# Antibody substitutions against a PIN domain protein from Moraxella nonliquefaciens

The target was a PIN domain-containing protein from Moraxella nonliquefaciens, and the binder was an antibody Fv. All structures and effects on binding described here were computational predictions, not measurements.

Target sequence: MYLLDTHIVIWLAQEPQKLNERLKALPLNKSIKVYFSTVNLWEVTIKKALGKADFDIDVKLLYQHLIENWYVQLPVLSRHCLLVQNLPLYHKDPFDKLIIAQTMSENFTLITKDTIISQYPNLKLF

Starting design: VH: EVQLVESGGGLVKPGGSLRLSCAASGYSIKEHSIHWVRQAPGKGLEWIGYIFPAFNNIHYNEKFKTRFTISVDKAKNSAYLQMNSLRAEDTAVYYCTRAFYRPTIFGYWGQGTLVTVSS VL: DIQMTQSPSSLSASVGDRVTITCRASEDIYDNLAWYQQKPGKVPKLLIYDASTLQTGVPSRFSGTGSGTDYTLTISSLQPEDVATYFCQQYGPYSATFGQGTKLEIK

Predicted structure:
């Protein structure tokens, strides 16, 4: 099972040519679930309001695009939030920390282009 | 209320072309995928393809990919099916549908438009 | 291509009868199955999705069961307004295949 980081979510909608075909084919396998987090949507809302160029996308349409393309929503649960306190301090961004905690808590594989994430022990990466 | 109205059906000779229209009302067409499905007289249903207009995501059933083209006009809140190189086996009622819950679950249907391909 | 085979192709039953219609997929479809009702001269109507989840507004006498390749639509007590052709459909990313239909009539 896979979880997307927020840049991957945005690229799937706006710039899919930046992503390899193996990644884009994952939802086509009915035995696999590829999740996006409610944190992805929240991060876009916050960073768009702050004027961040990478996050200039309509969040409602992004959500609909994810559902229309067979991605499954992963809600934030208390166990995800609590696990954040146990993470090494490689990231300061609270959105990245929570996405990493969700990935570990659910024993998922994270899909990301972030090279700092390779520093986390016991994190499965795509 | 969500409504879909097809038009443009009729009689056409084999090898001919026809463009079907689907006028959507009760929502903005860019918010959801629009699908085309057909039903030959007295037969089952066959999915043709879809478009998600917001990001121009278009996918076809491989059977139709070379002959049929799906498009939208967001200003008219409408979708289109361009059918080329028509054959007798393409005789069917053509529906536009909107997905419900997940793509290719067809929760909203138009009334259909009949296409007859005959010499 | 995933093939969907319905059984029976037609069925005649009395009001109040329990009716079952089966649908078999050519491979595992992981409960990605919908059932539709099409009354004579009308458009298809979604009854059930995810194999067993009843669509809003559908009478509770309709139910869906099954898993893997074998799925069943049940009408627990047939009503006159249930005269229709019923279709199963598998769904997936860029994939939708319908069964050939089951015509249900009242004796």
């Amino acid at each position: 099972m896979y979880l997307l980081d927020t840049h991957i979510v945005i690229w799937l909608a706006q710039e899919p040519q930046k992503l390899n075909e193996r990644l884009k084919a994952l939802p086509l396998n009915k035995s696999i679930k590829v999740y996006f987090s409610t944190v992805n949507l929240w991060e876009v809302t916050i960073k768009k309001a702050l004027g961040k160029a990478d996050f200039d996308i309509d969040v409602k349409l992004l959500y609909q695009h994810l559902i229309e393309n067979w991605y499954v929503q992963l809600p934030v649960l208390s166990r995800h939030c609590l696990l954040v306190q146990n993470l090494p301090l490689y990231h300061k961004d609270p959105f990245d920390k929570l996405i990493i905690a969700q990935t570990m808590s659910e024993n998922f594989t994270l899909i990301t282009k972030d090279t700092i994430i390779s520093q986390y022990p016991n994190l499965k990466l795509f | 209320e969500v409504q879909l109205v097809e038009s443009g059906g009729g009689l056409v000779k084999p090898g001919g072309s026809l463009r079907l229209s689907c006028a959507a009302s009760g929502y903005s067409i860019k918010e959801h995928s629009i699908h085309w499905v057909r039903q030959a007289p007295g037969k089952g249903l066959e999915w043709i393809g879809y478009i998600f207009p917001a990001f121009n995501n278009i996918h076809y059933n491989e059977k139709f990919k070379t002959r049929f083209t799906i498009s939208v006009d967001k200003a008219k809140n409408s979708a289109y099916l361009q059918m080329n190189s028509l054959r007798a086996e393409d005789t069917a009622v053509y529906y536009c549908t909107r997905a419900f819950y997940r793509p290719t679950i067809f929760g909203y249907w138009g009334q259909g438009t009949l296409v007859t391909v005959s010499s | 291509d995933i093939q969907m085979t319905q059984s029976p192709s037609s069925l005649s039953a009395s009001v109040g009868d329990r009716v079952t219609i089966t649908c078999r997929a050519s491979e595992d479809i992981y409960d990605n199955l919908a059932w539709y009702q099409q009354k004579p001269g009308k458009v298809p109507k979604l009854l059930i999705y995810d194999a067993s989840t009843l669509q809003t507004g559908v009478p509770s006498r309709f139910s869906g069961t099954g898993s893997g390749t074998d799925y069943t639509l049940t009408i627990s007590s047939l009503q006159p307004e249930d005269v229709a052709t019923y279709f199963c459909q598998q769904y997936g990313p860029y994939s939708a295949t319908f069964g050939q239909g089951t015509k249900l009539e009242i004796k």

Binder residues carry H: for the heavy chain or L: for the light chain, and target residues have no prefix. Numbering is sequential along each chain.

In the starting model, CDR-H2 lay against a largely helical surface that included Ala13, Gln14, Leu61 and His65, while H:Ser33 hydrogen-bonded to Glu68. CDR-H3 and CDR-L3 met at the loop residue Trp70, and the light chain also reached Pro27, Leu28 and Lys30. Each mutant was built on the best design so far, called the baseline, and compared with it.

## 1. H:Arg102→Ser/L:Gly92→Trp

H:Arg102 in CDR-H3 rested against Trp70, and L:Gly92 in CDR-L3 grazed Lys30 and Trp70. The mutant underperformed the starting design in silico and was set aside. It could not be placed reliably on the target, so its contacts were unknown. Shortening the arginine or crowding the glycine site could each have been responsible.

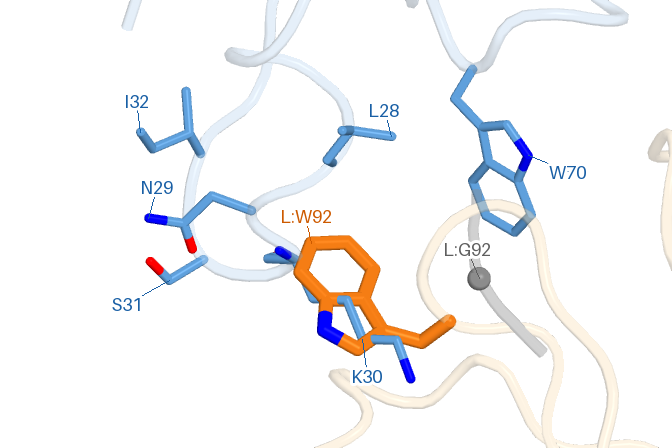
L:Gly92→Trp is laid onto the earlier pose near Leu28, Lys30 and Trp70, with the old residue gray, the new one orange and target residues blue. In every panel, a dashed line is a polar contact in that particular model; the text goes by what most predictions agree on, which may be fewer bonds.

## 2. H:Pro103→Asn

H:Pro103 in CDR-H3 lay against Glu68 and Trp70. Its replacement was computed to be strongly favorable, and the mutant became the baseline. H:Asn103 stayed against Glu68 and formed a backbone-to-backbone hydrogen bond with it, while H:Lys30 gained contact with Leu61. Proline has no backbone NH to donate, so removing its ring may have let the loop pair with the target's main chain.

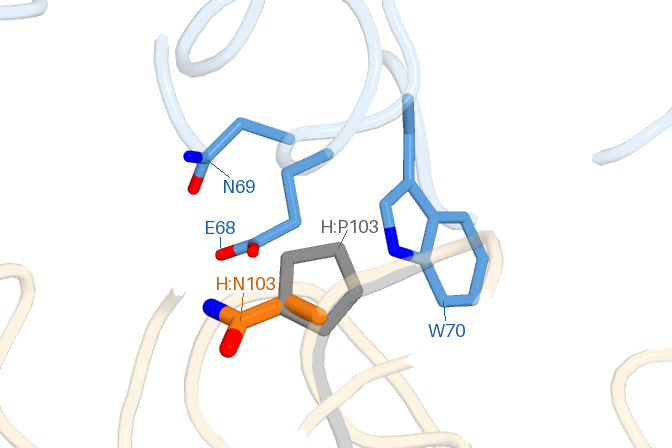
H:Pro103→Asn is shown beside Glu68, Asn69 and Trp70, with the old binder laid onto the new pose.

## 3. H:Ala54→His/H:Arg102→Tyr

H:Ala54 in CDR-H2 touched Leu61, and H:Arg102 leaned on Trp70. This pair underperformed by a wide margin in silico and was dropped. H:His54 reached Asp58 as well as Leu61, but H:Tyr102 only skimmed Ile67, Glu68 and Trp70. Looser contact with Trp70 was a plausible cost, although the histidine could also have contributed.

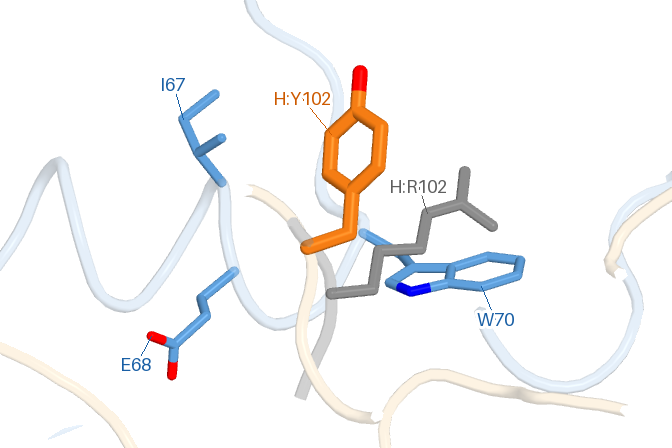
H:Arg102→Tyr is shown with Ile67, Glu68 and Trp70.

## 4. H:Phe52→Tyr

The ring of H:Phe52 in CDR-H2 sat against Gln64, His65 and Glu68. With a hydroxyl added, the mutant outperformed the baseline in silico and replaced it.

H:Tyr52 kept the His65 contact and hydrogen-bonded to Glu68 and Asn69. Bonds also appeared from H:Glu31 to Gln64, and from H:Asn57 and H:Arg102 to the backbones of Leu12 and Ile67, respectively. H:Ser33 lost its bonds to Glu68, and H:Glu31 its salt bridge with Lys60. Tyrosine probably suited this polar helix face by offering both a ring and a hydrogen-bonding group.

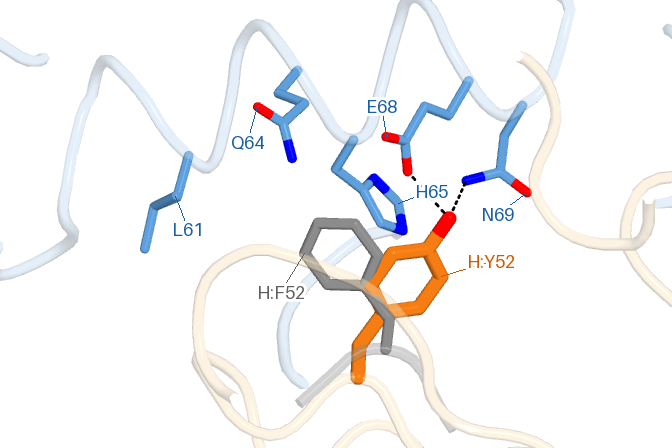
H:Phe52→Tyr is shown among Leu61, Gln64, His65, Glu68 and Asn69.

## 5. H:Asn103→Leu

In this baseline, H:Asn103 paired with the Glu68 backbone and hydrogen-bonded to Asn69. Leucine was computed to be highly unfavorable, so asparagine stayed. H:Leu103 preserved the backbone bond and touched Glu68 and Trp70, but made no bond to Asn69. H:Tyr52 also lost Asn69, and CDR-H1 lost its bonds to Gln64. A free backbone NH therefore seemed insufficient, and the polar side chain probably mattered too.

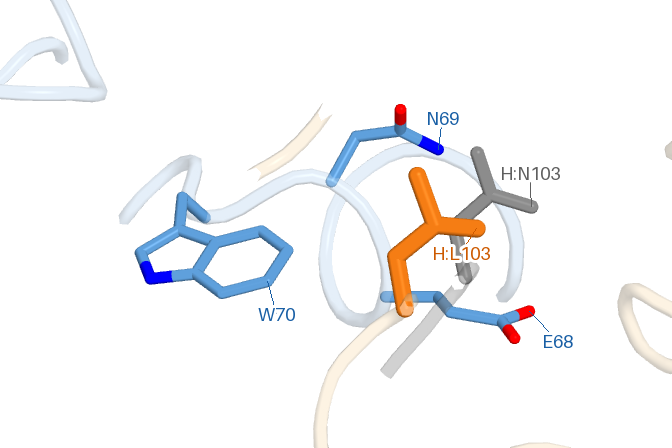
H:Asn103→Leu is shown next to Glu68, Asn69 and Trp70.

## 6. L:Tyr91→Phe/L:Gly92→Thr

In CDR-L3, L:Tyr91 contacted Trp70, while L:Gly92 lightly brushed Leu28 and Trp70. The double mutant markedly underperformed in silico and was not kept. L:Phe91 still met Trp70 and L:Thr92 settled against Leu28, but hydrogen bonds from L:Asn32 to Trp70 and from CDR-H1 to Gln64 disappeared. A branched residue in place of glycine may have distorted the loop, though the missing hydroxyl was not tested separately.

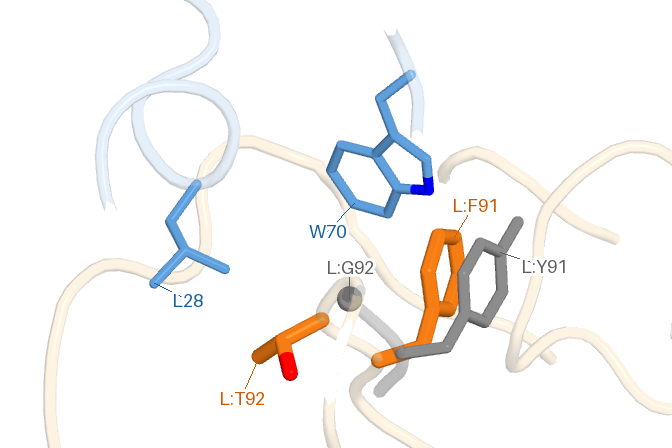
L:Tyr91→Phe/L:Gly92→Thr is shown with Leu28 and Trp70.

## 7. H:Ser33→Asn/L:Tyr91→Ile

H:Ser33 in CDR-H1 had no consistent target contact by this stage, and L:Tyr91 lay against Trp70. Together, the substitutions were computed to be favorable, and both entered the baseline.

H:Asn33 nestled against Glu68, bonded to it through the backbone and also hydrogen-bonded to Asn69. L:Ile91 maintained the Trp70 contact. H:Tyr50 gained a bond to Asn69, H:Tyr52 traded its Glu68 bond for one to the Leu61 backbone, and H:Phe55 reached Leu62, while CDR-H1 released Gln64. The richer network around Asn69 may have helped, but neither substitution could be credited alone.

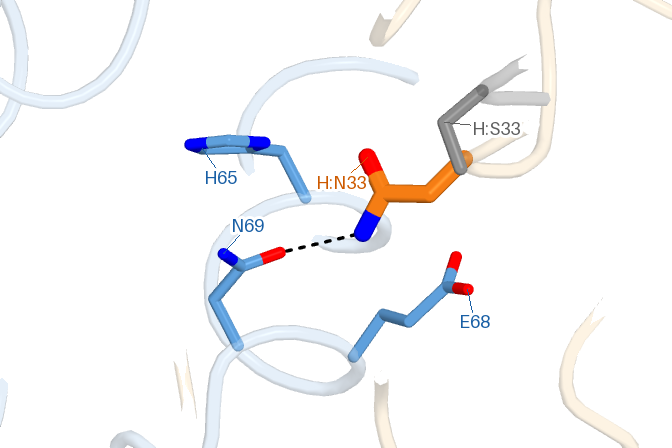
H:Ser33→Asn is shown facing His65, Glu68 and Asn69.

## 8. H:Glu31→Leu/H:Asn57→Ser

H:Glu31 in CDR-H1 touched Leu61. H:Asn57 in CDR-H2 bonded to the backbones of Leu12 and Ala13 and rested on Pro16. The mutant underperformed in silico, leaving the baseline unchanged. H:Leu31 made only glancing contact with Leu61, Gln64 and Glu68, and H:Ser57 retained just the Ala13 bond. Serine was perhaps too short to replace the amide, although the leucine's share remained unknown.

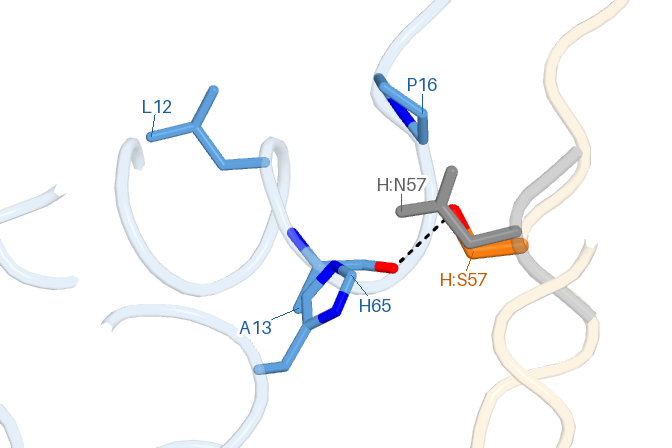
H:Asn57→Ser is shown near Leu12, Ala13, Pro16 and His65.

## 9. L:Gly92→Ala/L:Pro93→Ile

L:Gly92 sat at the fringe of Leu28 and Trp70. Its neighbor L:Pro93 fitted against Pro27, Leu28 and Trp70, with a backbone hydrogen bond to Asn69. The combination was computed to be very unfavorable and was discarded. L:Ala92 just reached Leu28, while L:Ile93 kept the nonpolar contacts and touched Asn69 without bonding to it. H:Asn33 and H:Tyr50 lost their Asn69 bonds too. The glycine-proline pair may have set a turn that the replacements could not reproduce.

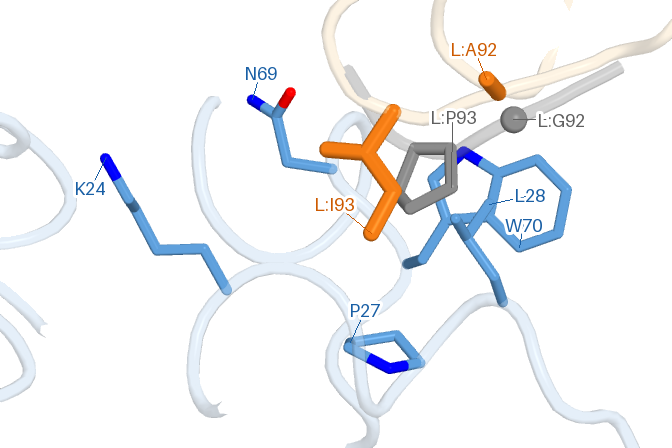
L:Gly92→Ala/L:Pro93→Ile is shown with Pro27, Leu28, Asn69 and Trp70.

## 10. H:Ala54→Val/L:Gly92→Pro

H:Ala54 lay on Leu61, and L:Gly92 made slight contact with Leu28 and Trp70. In silico, this mutant underperformed badly and went no further. Both new residues kept much the same partners, yet H:His32 and H:Asn33 lost their bonds to Glu68. Either added bulk at Leu61 or a stiffer CDR-L3 might have shifted the binder, but the local contacts did not settle which.

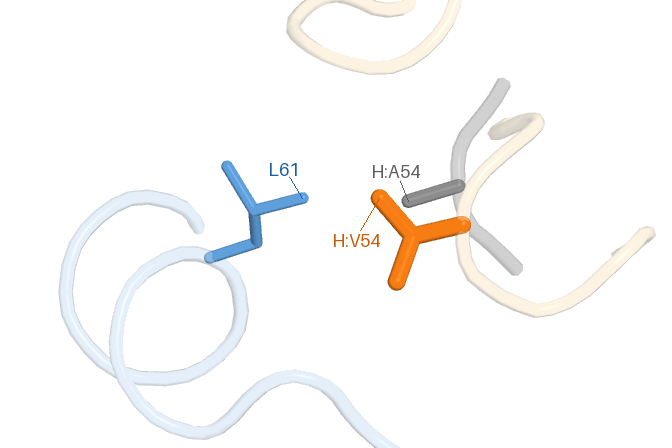
H:Ala54→Val is shown against Leu61.

## 11. H:Glu31→Lys

This substitution reversed the charge of H:Glu31, which contacted Leu61. It was computed to be roughly neutral, and the baseline kept glutamate. H:Lys31 came close to the like-charged Lys60 with no evident penalty, suggesting that this position contributed little and had room to accommodate a flexible side chain.

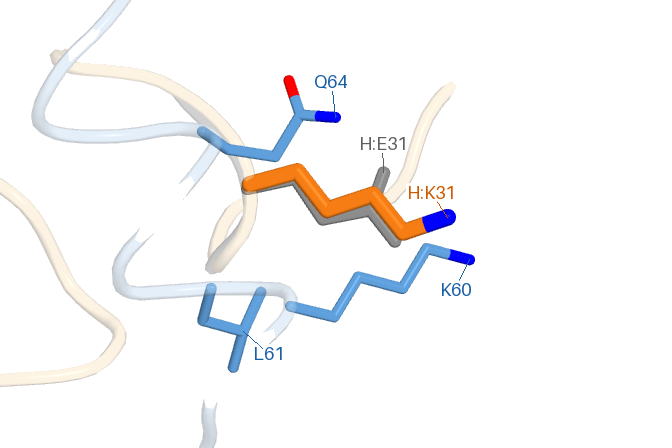
H:Glu31→Lys is shown near Lys60, Leu61 and Gln64.

## 12. L:Asn32→Thr

L:Asn32 in CDR-L1 hydrogen-bonded to the Leu28 backbone and flanked Trp70. Threonine was computed to be sharply unfavorable and was not adopted. L:Thr32 touched Leu28, Lys30 and Trp70 but lacked the backbone bond. H:Tyr50 and L:Pro93 lost their bonds to Asn69, although H:Asn103 gained one. The longer amide had probably anchored the light chain in a way that contact alone could not.

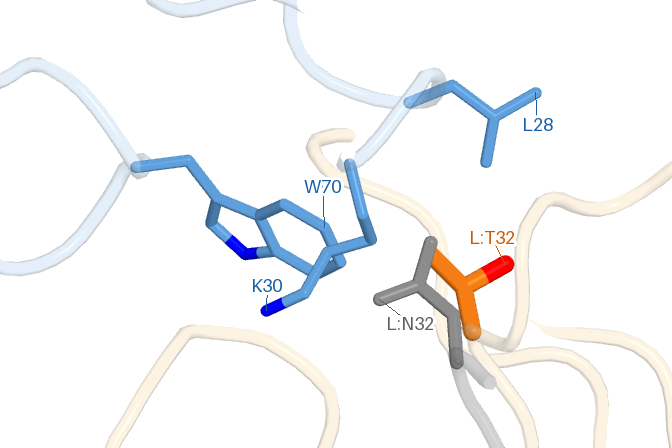
L:Asn32→Thr is shown with Leu28, Lys30 and Trp70.

## 13. L:Tyr94→Asp

L:Tyr94 in CDR-L3 lay against Lys24 and Tyr71 and hydrogen-bonded to the latter. The aspartate mutant underperformed substantially in silico, so tyrosine remained. L:Asp94 only grazed Lys24, formed no salt bridge and lost Tyr71 altogether. A short acid apparently could not replace the reach and surface of the aromatic ring.

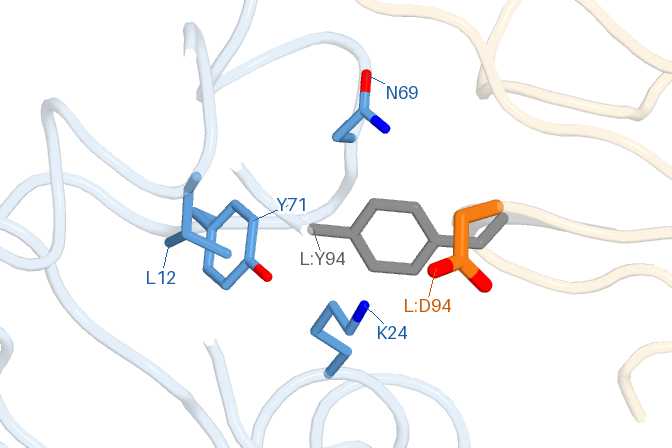
L:Tyr94→Asp is shown with Leu12, Lys24, Asn69 and Tyr71.

## 14. H:Arg102→Thr

H:Arg102, still resting on Trp70, was now changed alone. The substitution was computed to be strongly unfavorable and was left out. H:Thr102 still touched Trp70 and CDR-L1 gained bonds to Asn29 and Lys30, but H:Asn33 lost its hold on Glu68 and Asn69. Arginine's long, flexible side chain may have helped seat the heavy chain, consistent with the serine and tyrosine mutants.

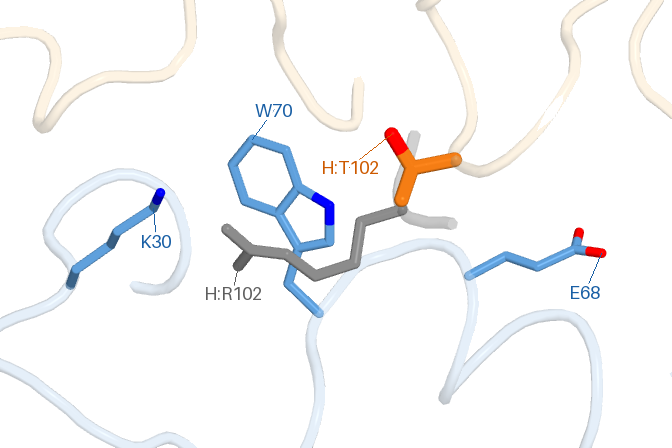
H:Arg102→Thr is shown near Lys30, Glu68 and Trp70.

## 15. H:Asn57→Lys

H:Asn57 bridged the backbones of Leu12 and Ala13 while touching Pro16. With lysine there, the mutant heavily underperformed in silico and was rejected. H:Lys57 kept only the Pro16 contact, and CDR-L3 lost a bond to Asn69 and close contact with Tyr71. Taken with the serine mutant, this suggested that asparagine's length and geometry suited the target's exposed backbone.

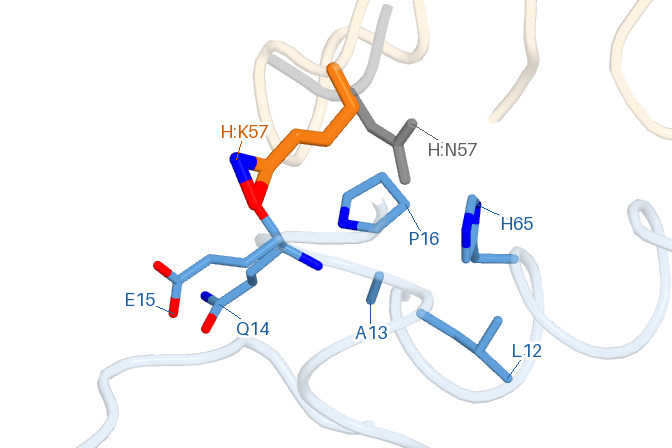
H:Asn57→Lys is shown beside Leu12, Ala13, Gln14 and Pro16.

## 16. H:Phe55→Val

H:Phe55 in CDR-H2 covered Ala13, Gln14, Ile57, Leu61 and Leu62. Valine was computed to be unfavorable, and the baseline stood. H:Val55 reached only Gln14 and Ile57. H:Tyr52 picked up contact with Ile57, but H:Asn57 lost its Leu12 bond. The smaller side chain probably left this mostly hydrophobic patch underfilled.

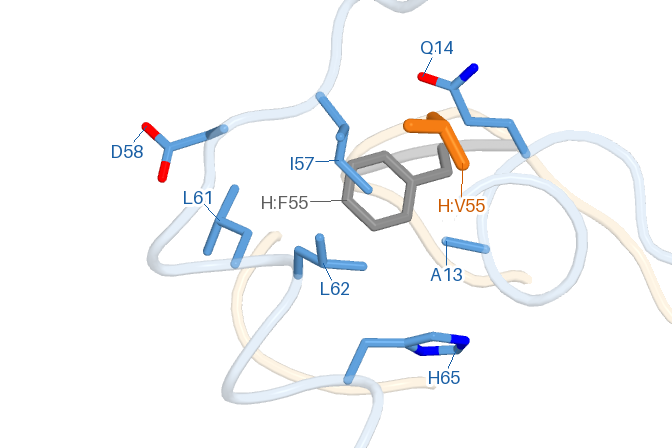
H:Phe55→Val is shown among Ala13, Gln14, Ile57, Leu61 and Leu62.

## The final design

The best design overall was mutant 7, carrying H:Ser33→Asn/H:Phe52→Tyr/H:Pro103→Asn/L:Tyr91→Ile. It far outperformed the starting design in silico, and its interface was predicted with confidence.

Final design: VH: EVQLVESGGGLVKPGGSLRLSCAASGYSIKEHNIHWVRQAPGKGLEWIGYIYPAFNNIHYNEKFKTRFTISVDKAKNSAYLQMNSLRAEDTAVYYCTRAFYRNTIFGYWGQGTLVTVSS VL: DIQMTQSPSSLSASVGDRVTITCRASEDIYDNLAWYQQKPGKVPKLLIYDASTLQTGVPSRFSGTGSGTDYTLTISSLQPEDVATYFCQQIGPYSATFGQGTKLEIK

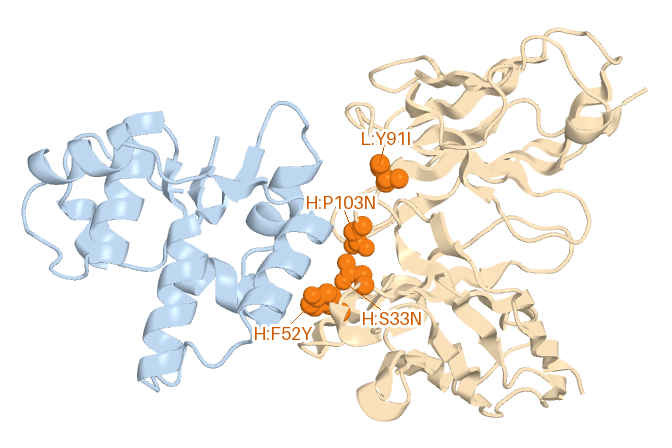
The whole final complex is shown with the target pale blue, the binder pale orange and the side chains that differ from the start as orange spheres.

## What the target wants from a binder

The predictions favored polar partners around Glu68 and Asn69. H:Asn103 paired with the target backbone and was preferred to proline or leucine, while H:His32, H:Asn33 and H:Tyr50 completed the network. Nearby, tyrosine was preferred to phenylalanine at H:52, against His65. The amides of H:Asn57 and L:Asn32 served as anchors to the backbone at Leu12 and Ala13, and at Leu28, respectively.

Large side chains were favored around this polar center: H:Phe55 over Ile57, Leu61 and Leu62, L:Tyr94 against Lys24 and Tyr71, and H:Arg102 on Trp70. L:Ile91 and L:Pro93 supplied further nonpolar contact with Trp70, and L:Asp50 formed a salt bridge with Lys30.

The predictions argued against shrinking those large residues or replacing the anchoring asparagines, even when the replacement still touched the target. Every mutant that altered L:Gly92 or H:Ala54 also underperformed, though always alongside another substitution, so keeping them small was only a tentative preference. H:31, in contrast, tolerated either charge.